# Fitting a helical minibinder to a halobacterial PIN domain

How do you cover a protein surface where greasy side chains sit right beside acidic ones? The hydrocarbon favors burial, while a carboxylate or backbone amide pays for losing its water unless it finds a new partner. That is the problem posed by our target, a PIN domain-containing protein from Halobacteria.

Here is the target: MYVDTDVVLAVLKADDWLSSAVDLEKIPDPKTSVATCIEVQYAMQDEWDRERRTTVHEQLADEGVQLVPLRFEHIDAGSTLQRAYERLNLFDAVHLGVATVLDETVVSTDTLYPEIQEIEHIDPRDLE

And here is our starting minibinder, 63 residues long: SYLERRQARIGANWLRFIAAKAAQGDPEAKEILESLKVLGAVMRSYFDEGDDLSIEFREALRN

Structure prediction before any mutation:
């Protein structure tokens, strides 16, 4: 499953609003991308020091979350989605492009993702 | 947009850190560097060549 930034924050940030609802053991083969790492660094820029912000990839590895190598085919898939769904921002397009190419379900609380017919989506709070 | 510009600047700063580790031979850092080059190419398409964020990505990729 491809995990979005809100899920990653729930795993890495001790007092995150979503942390009690996310169980990483219920997310098979969790994976994400460097776009998520940048979004986490942005979200934590006022709360984490530089070392912690620049080692998000190591923190993810410690939790068993894989970083998928980003390829131009992921970007192409994301651009196609962004053209069909103009509310997707650049980083949404990257997330969904990766998930589409890999045929992975997206785990996220984002309310726009259920509207996107080309992807399979699940809210982490609805996992068994 | 303002958010995307902030994220691009953060990405460029992280790219410099990762590039230094890749130059030391860290294989994970080399893979992340290649992924950041792909992301950086997309982010540059949102900015003019003379934009300081475009310059930051080019300088960070020099390693």
């Amino acid at each position: 499953m491809y995990v979005d930034t809100d899920v990653v924050l729930a795993v890495l940030k001790a007092d995150d609003w979503l942390s009690s609802a996310v169980d990483l053991e219920k997310i098979p083969d969790p994976k994400t991308s460097v776009a998520t790492c940048i979004e986490v660094q942005y979200a934590m820029q006022d709360e984490w020091d530089r070392e912690r912000r620049t080692t998000v990839h190591e923190q993810l590895a410690d939790e068993g979350v894989q970083l998928v190598p980003l390829r131009f085919e992921h970007i192409d898939a994301g651009s196609t989605l962004q053209r069909a769904y103009e509310r997707l921002n650049l980083f949404d397009a990257v997330h969904l492009g990766v998930a589409t190419v890999l045929d992975e379900t997206v785990v996220s609380t984002d309310t726009l993702y259920p509207e996107i017919q080309e992807i399979e989506h699940i809210d982490p709070r609805d996992l068994e | 947009s303002y958010l995307e510009r902030r994220q691009a600047r953060i990405g460029a700063n992280w790219l410099r850190f990762i590039a230094a580790k890749a130059a030391q031979g860290d294989p994970e850092a080399k893979e992340i560097l290649e992924s950041l080059k792909v992301l950086g190419a997309v982010m540059r398409s949102y900015f003019d060549e003379g934009d300081d964020l475009s310059i930051e990505f080019r300088e960070a990729l020099r390693n």

The structures and effects we will discuss all come from computed predictions, assessed at the interface, and none is measured. Each round mutates the best design so far, which we call the parent.

## Round 1: Y46S

We begin in the binder's second helix, where Y46 rests against the target's L90. Swap it for serine, and predicted binding is essentially unchanged. Serine hardly reaches L90, so the ring's contact probably contributes little. We keep the parent.

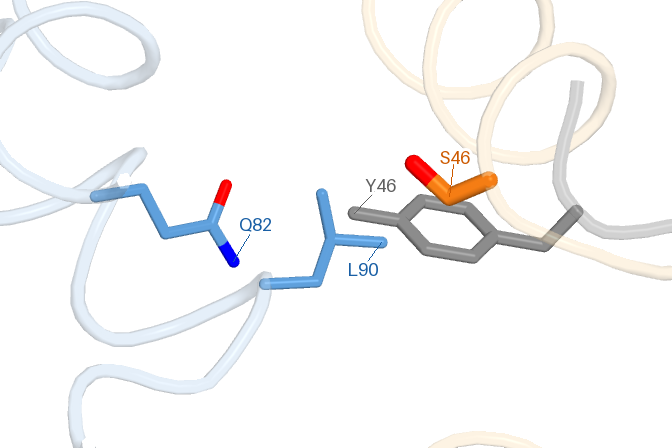
Y46S near target Q82 and L90, with the old side chain in gray, the new one in orange and target residues in blue. The close-ups each come from a single predicted structure, whose polar contacts are dashed; only those that persist from model to model count as bonds in the text.

## Round 2: R6H

In the first helix, R6 lies against target Y42 and hydrogen-bonds to target Q45. With histidine there, the design ranks about the same, and the parent stays. Histidine preserves both interactions, which plausibly explains the tie.

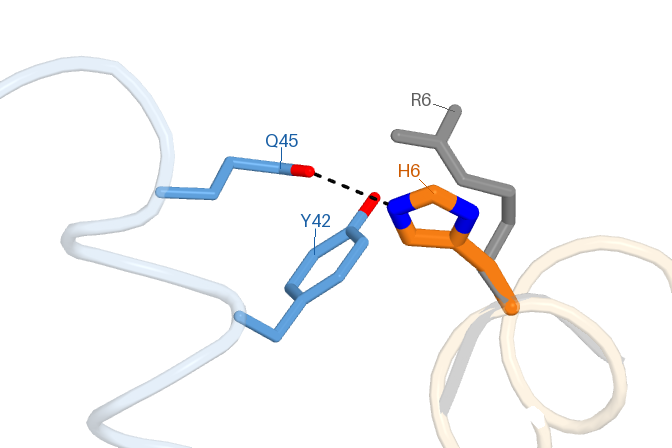
R6H beside target Y42 and Q45.

## Round 3: Q7R and A41L

Now we make a mutation in each contacting helix: Q7R, where glutamine touches target Y42 and F91, and A41L, where alanine touches target F72. The pair ranks far worse and is dropped. No reliable bound arrangement emerges. Either larger side chain might crowd the interface, but we cannot separate their effects.

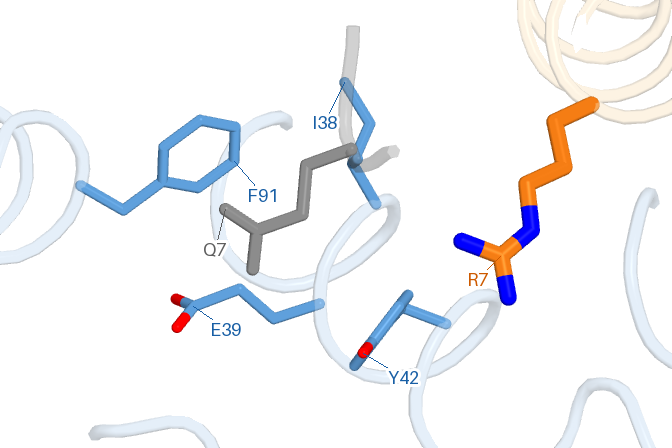
Q7R overlaid on the parent's pose, with target I38, E39, Y42 and F91.

## Round 4: W14I

W14, in the first helix, spreads across target V34, C37, I38, Q41, T54 and H57, and hydrogen-bonds to the T54 backbone. Replacing it with isoleucine is predicted to impair binding severely. Isoleucine reaches only target I38, which binder L39 now touches too. A short, branched side chain seems unable to span this patch.

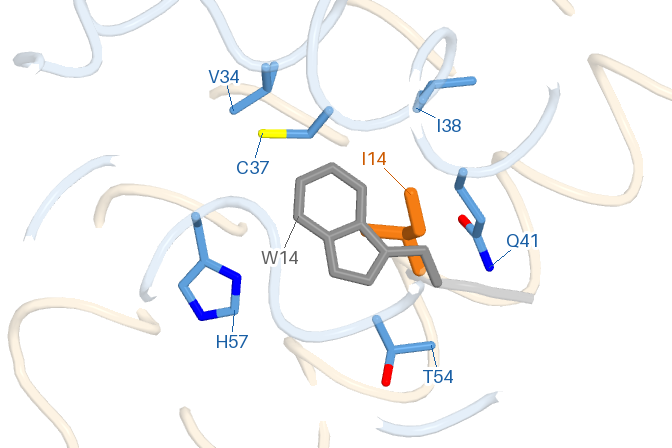
W14I among target V34, C37, I38, Q41, T54 and H57.

## Round 5: S35N

S35, in the second helix, nestles against target V34 and L70 and hydrogen-bonds to the L70 backbone. With asparagine, predicted binding is far weaker. The binder cannot be placed with confidence, so we have no contacts to inspect. Perhaps a hydroxyl fits this close to the target's backbone and a bulkier amide does not.

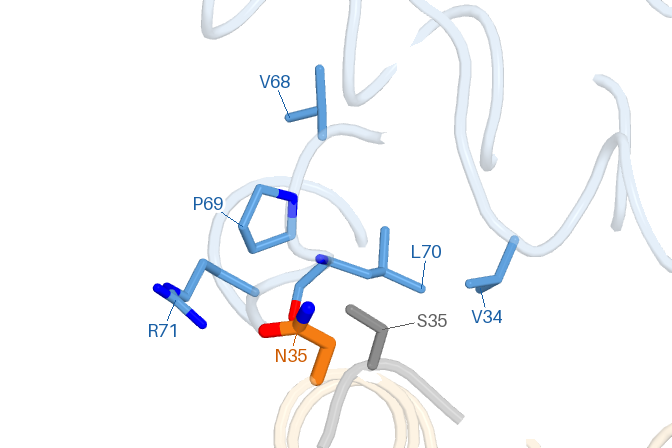
S35N overlaid on the parent's pose, with target V34 and V68 through R71.

## Round 6: W14S and S35M

Next, W14S removes the ring lying between target V34 and T54, while S35M replaces the hydroxyl bonded to target L70. The predicted effect is strongly negative, again without a trustworthy pose. Both positions have proved sensitive alone, so either could be responsible. Our parent is still the starting design.

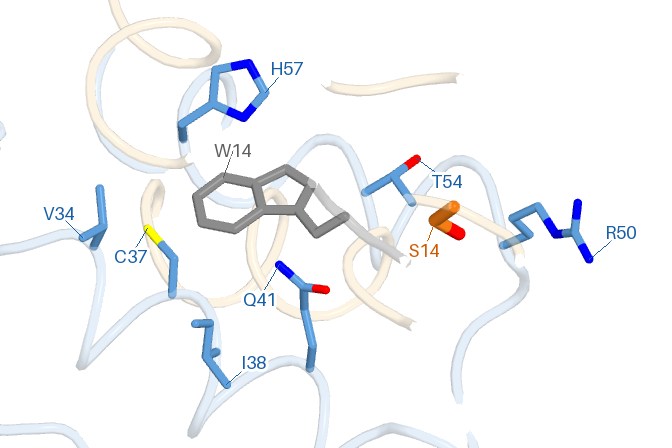
W14S overlaid on the parent's pose, with target residues including I38, Q41, T54 and H57.

## Round 7: W14F

Phenylalanine now replaces W14, whose indole covers the patch around target I38 and bonds to the target's T54 backbone. This design ranks far better and becomes the parent.

F14 touches just Q41, T54 and H57 on the target. Elsewhere, binder I10 picks up target I38, and binder D26 and E28 approach target E58 despite sharing its charge. Binder E31 leaves target P69, and binder I32 leaves target L67. Perhaps the smaller ring lets the helices settle more comfortably while keeping a flat face that isoleucine lacks.

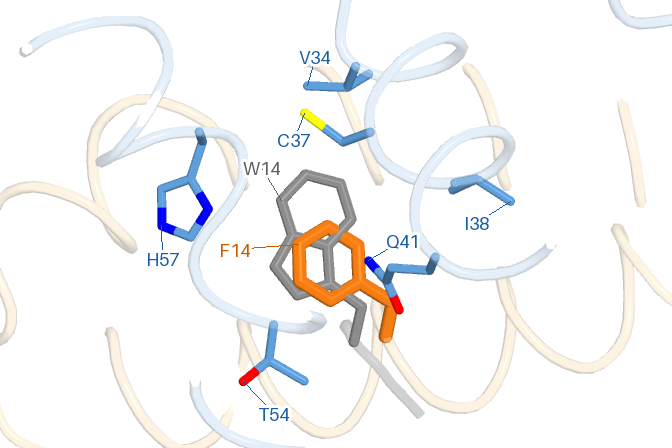
W14F among target V34, C37, I38, Q41, T54 and H57.

## Round 8: M43I

In this parent, M43 reaches from the second helix to target L90 and F91. Isoleucine here is predicted to impair binding. It holds L90 but loses F91, while binder I10 and L39 come away from target I38 and L70, respectively. Methionine's length and flexibility probably matter, and we keep it.

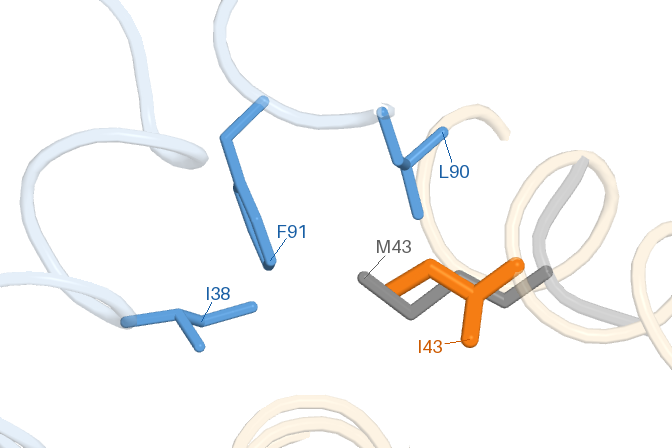
M43I near target I38, L90 and F91.

## Round 9: F14N and E28K

F14N replaces the ring on target Q41, T54 and H57, and E28K reverses a second-helix charge beside target E58. Predicted binding is much weaker. N14 only grazes target I38 and Q41, while K28 touches E58 without a salt bridge. Binder E4 also loses its hydrogen bond to target L90. The missing ring is the likelier cause, though this pair cannot establish that.

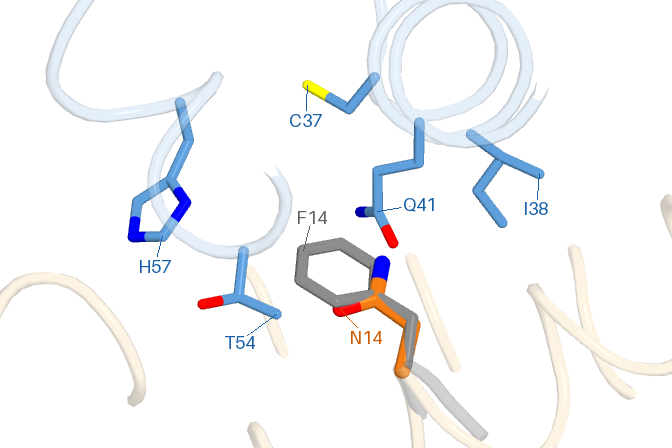
F14N among target C37, I38, Q41, T54 and H57.

## Round 10: R6Q

Back to R6, which leans on target Y42, and this time we try glutamine. The design ranks worse. Q6 still touches Y42, and binder Y46 gains a hydrogen bond to target Q82. However, binder E4 loses its bond to the target's L90 backbone, and binder D26 and E28 withdraw from target E58. The cost may lie in these distant shifts, since the local contact does not explain it.

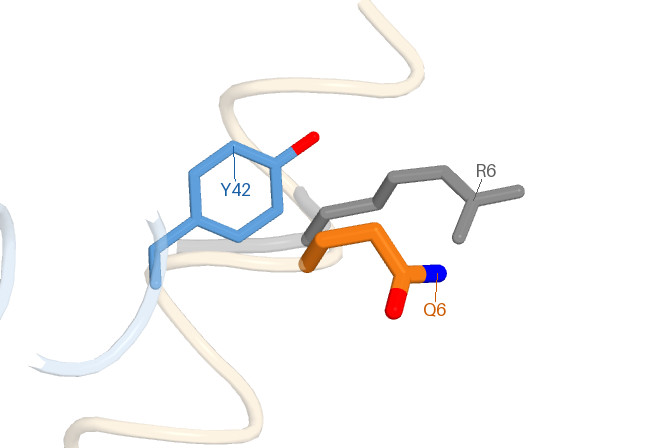
R6Q beside target Y42.

## Round 11: R6E and Q7K

Here neighbors change together. R6, on target Y42, becomes glutamate, and Q7, on target Y42 and F91, becomes lysine. The pair is predicted to improve binding, and both mutations join F14 in the new parent.

The aromatic contacts survive, and K7 adds a salt bridge to target E39. Lysine seems well suited, offering hydrocarbon to the rings and a positive tip to the acid, although we cannot credit it alone. The binder's N-terminal loop also rearranges: S1 meets target Q82, Y2 meets target N89, and the Y2 backbone takes over from E4 in bonding to the target's L90 backbone.

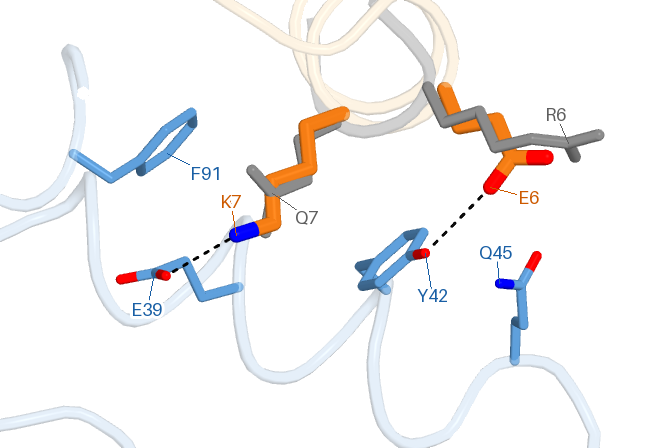
R6E and Q7K with target E39, Y42, Q45 and F91.

## Round 12: F14W

What happens if F14, now against target Q41 and T54, returns to tryptophan? The predicted effect is large and negative. Tryptophan recovers its broad footprint and its bond to the T54 backbone, but binder S1 and Y2 lose their hold. Phenylalanine thus wins in both backgrounds, suggesting that the indole's bulk costs more than its extra contacts repay.

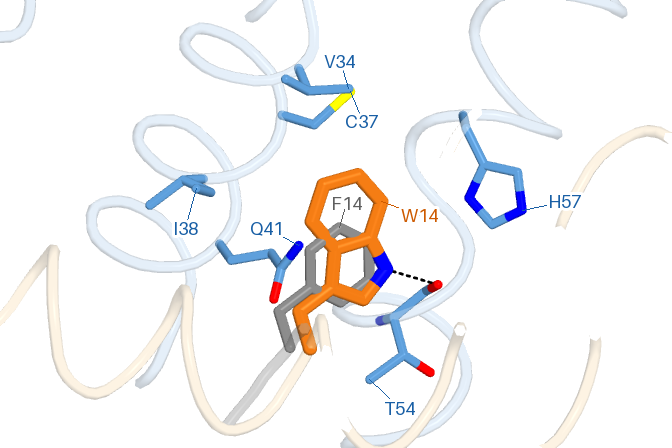
F14W among target V34, C37, I38, Q41, T54 and H57.

## Round 13: K21R and A41T

K21R changes a first-helix residue with no lasting target contact, and A41T changes one that now only brushes target F72. The predicted effect is neutral, so neither is kept. R21 remains unengaged, while T41 settles against F72. That added contact apparently buys little.

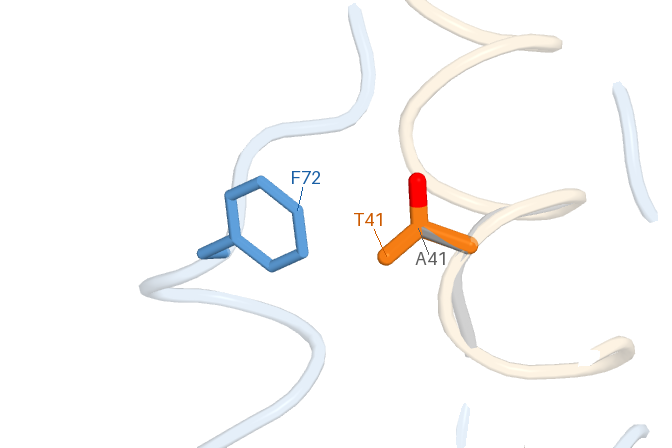
A41T beside target F72.

## Round 14: E6I and E28K

We now replace two binder acids: E6, on target Y42, with isoleucine, and E28, beside target E58, with lysine. Predicted binding is weaker. Both new side chains keep those neighbors, but binder S1 and Y2 disengage and binder L3 moves onto Y42. Any relief of repulsion near E58 seems insufficient, though the two effects are entangled.

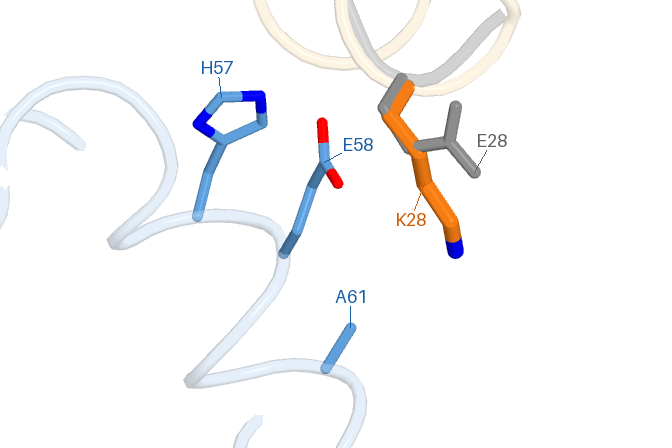
E28K near target H57, E58 and A61.

## Round 15: E6L

This time E6 changes alone, presenting leucine to target Y42. The variant ranks worse. L6 touches Y42 and binder Y46 bonds to target Q82, but the binder's S1 and Y2 contacts vanish. Since nothing else is mutated, glutamate itself appears useful, possibly by favoring that loop arrangement.

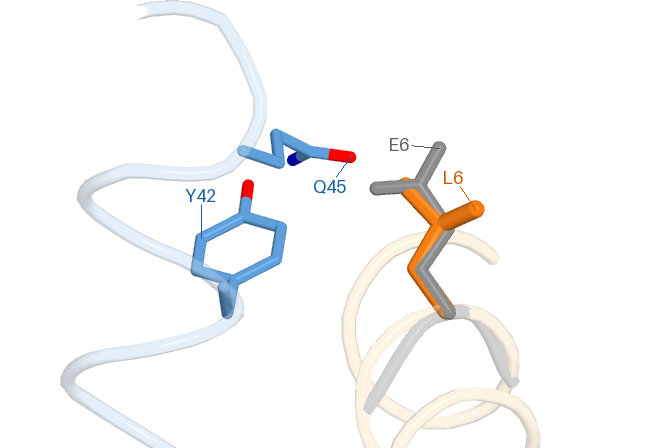
E6L beside target Y42 and Q45.

## Round 16: E6V

Valine offers a shorter, branched replacement for E6 against target Y42. It is predicted to impair binding too, keeping Y42 while reproducing the shifts we saw with leucine. Touching the ring is apparently not enough. Nor is polarity the whole story, since glutamine earlier fell behind arginine.

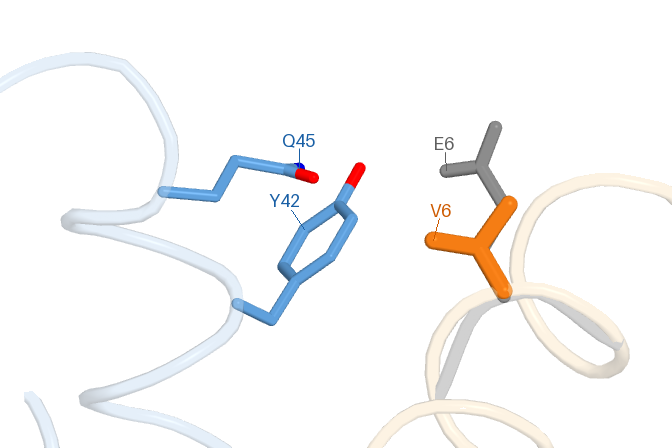
E6V beside target Y42 and Q45.

## Round 17: E4F

In the N-terminal loop, E4 now scarcely reaches target Y42. Phenylalanine in its place leaves predicted binding about level, and the parent stands. F4 lies against target L90 and F91, and binder L3 meets target Y42, while binder S1 and Y2 let go. This looks like an even trade between ways of seating the loop.

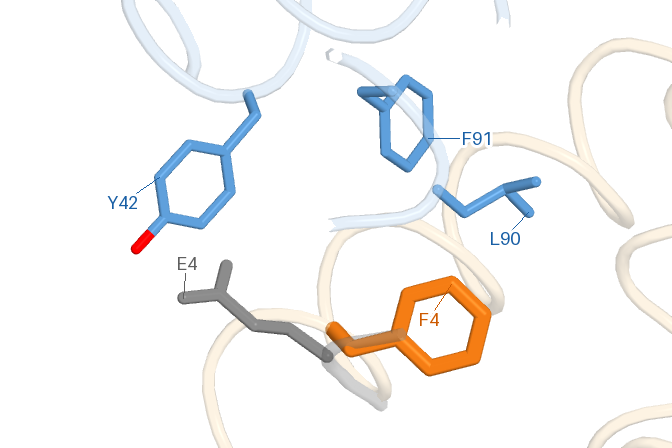
E4F near target Y42, L90 and F91.

## Round 18: L3Y and V38M

L3Y enlarges a loop residue on target L90 and F91, while V38M lengthens a second-helix residue among target L70, R71, F72 and I75. Together they rank worse. M38 retains valine's partners, whereas Y3 turns to target Y42 and the binder's S1 and Y2 contacts disappear. That points toward the loop, without clearing methionine.

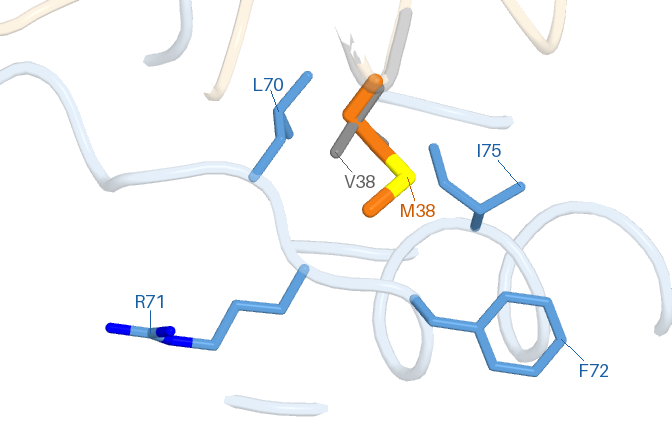
V38M among target L70, R71, F72 and I75.

## Round 19: K7Y and I10W

K7Y replaces the lysine that pairs with target E39 and lies along target Y42 and F91. I10W enlarges its first-helix neighbor on target Q41 and Y42. Predicted binding is far weaker. Y7 keeps the aromatic contacts and hydrogen-bonds to E39, and W10 extends to target Q45 and R53. Yet the salt bridge is gone, as are the binder's S1 and Y2 contacts. Lost charge pairing, excess bulk or both could be responsible.

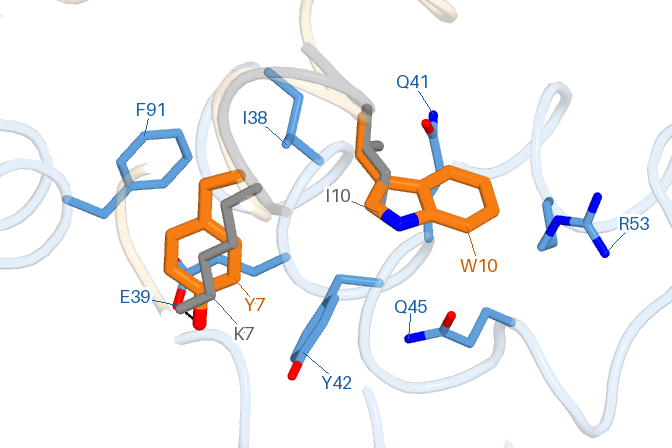
K7Y and I10W with target residues including E39, Y42, Q45, R53 and F91.

## What this target wants from a binder

Our best design is the parent from round 11, carrying R6E, Q7K and W14F. It ranks far better than the start, and its interface is predicted with confidence.

Here is its sequence: SYLEREKARIGANFLRFIAAKAAQGDPEAKEILESLKVLGAVMRSYFDEGDDLSIEFREALRN

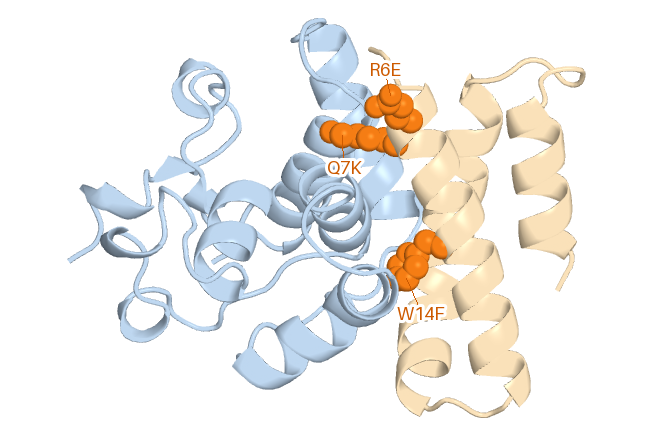
The final complex, with the target pale blue, the binder pale orange and the side chains from R6E, Q7K and W14F as orange spheres.

On the binder's first helix, the predictions most clearly favor a modest aromatic ring at position 14, against target Q41 and T54. Phenylalanine far outranks tryptophan, which far outranks isoleucine. They also favor E6 together with K7, whose side chain lies along target Y42 and F91 and pairs with target E39. Aliphatic replacements for E6 are disfavored.

On the second helix, they favor a small serine at 35, bonded to the target's L70 backbone, and a flexible methionine at 43 that reaches target F91. Between these, binder L36, V38, L39 and V42 cover the nonpolar surface around target V34, L70 and I75, though none is tested alone. Position 46 tolerates serine, and loop position 4 tolerates phenylalanine.

Finally, the predictions argue against dislodging binder Y2 from the target's L90 backbone without compensation, and against adding bulk just to collect contacts. On this surface, a side chain that touches more of the target can still give weaker predicted binding.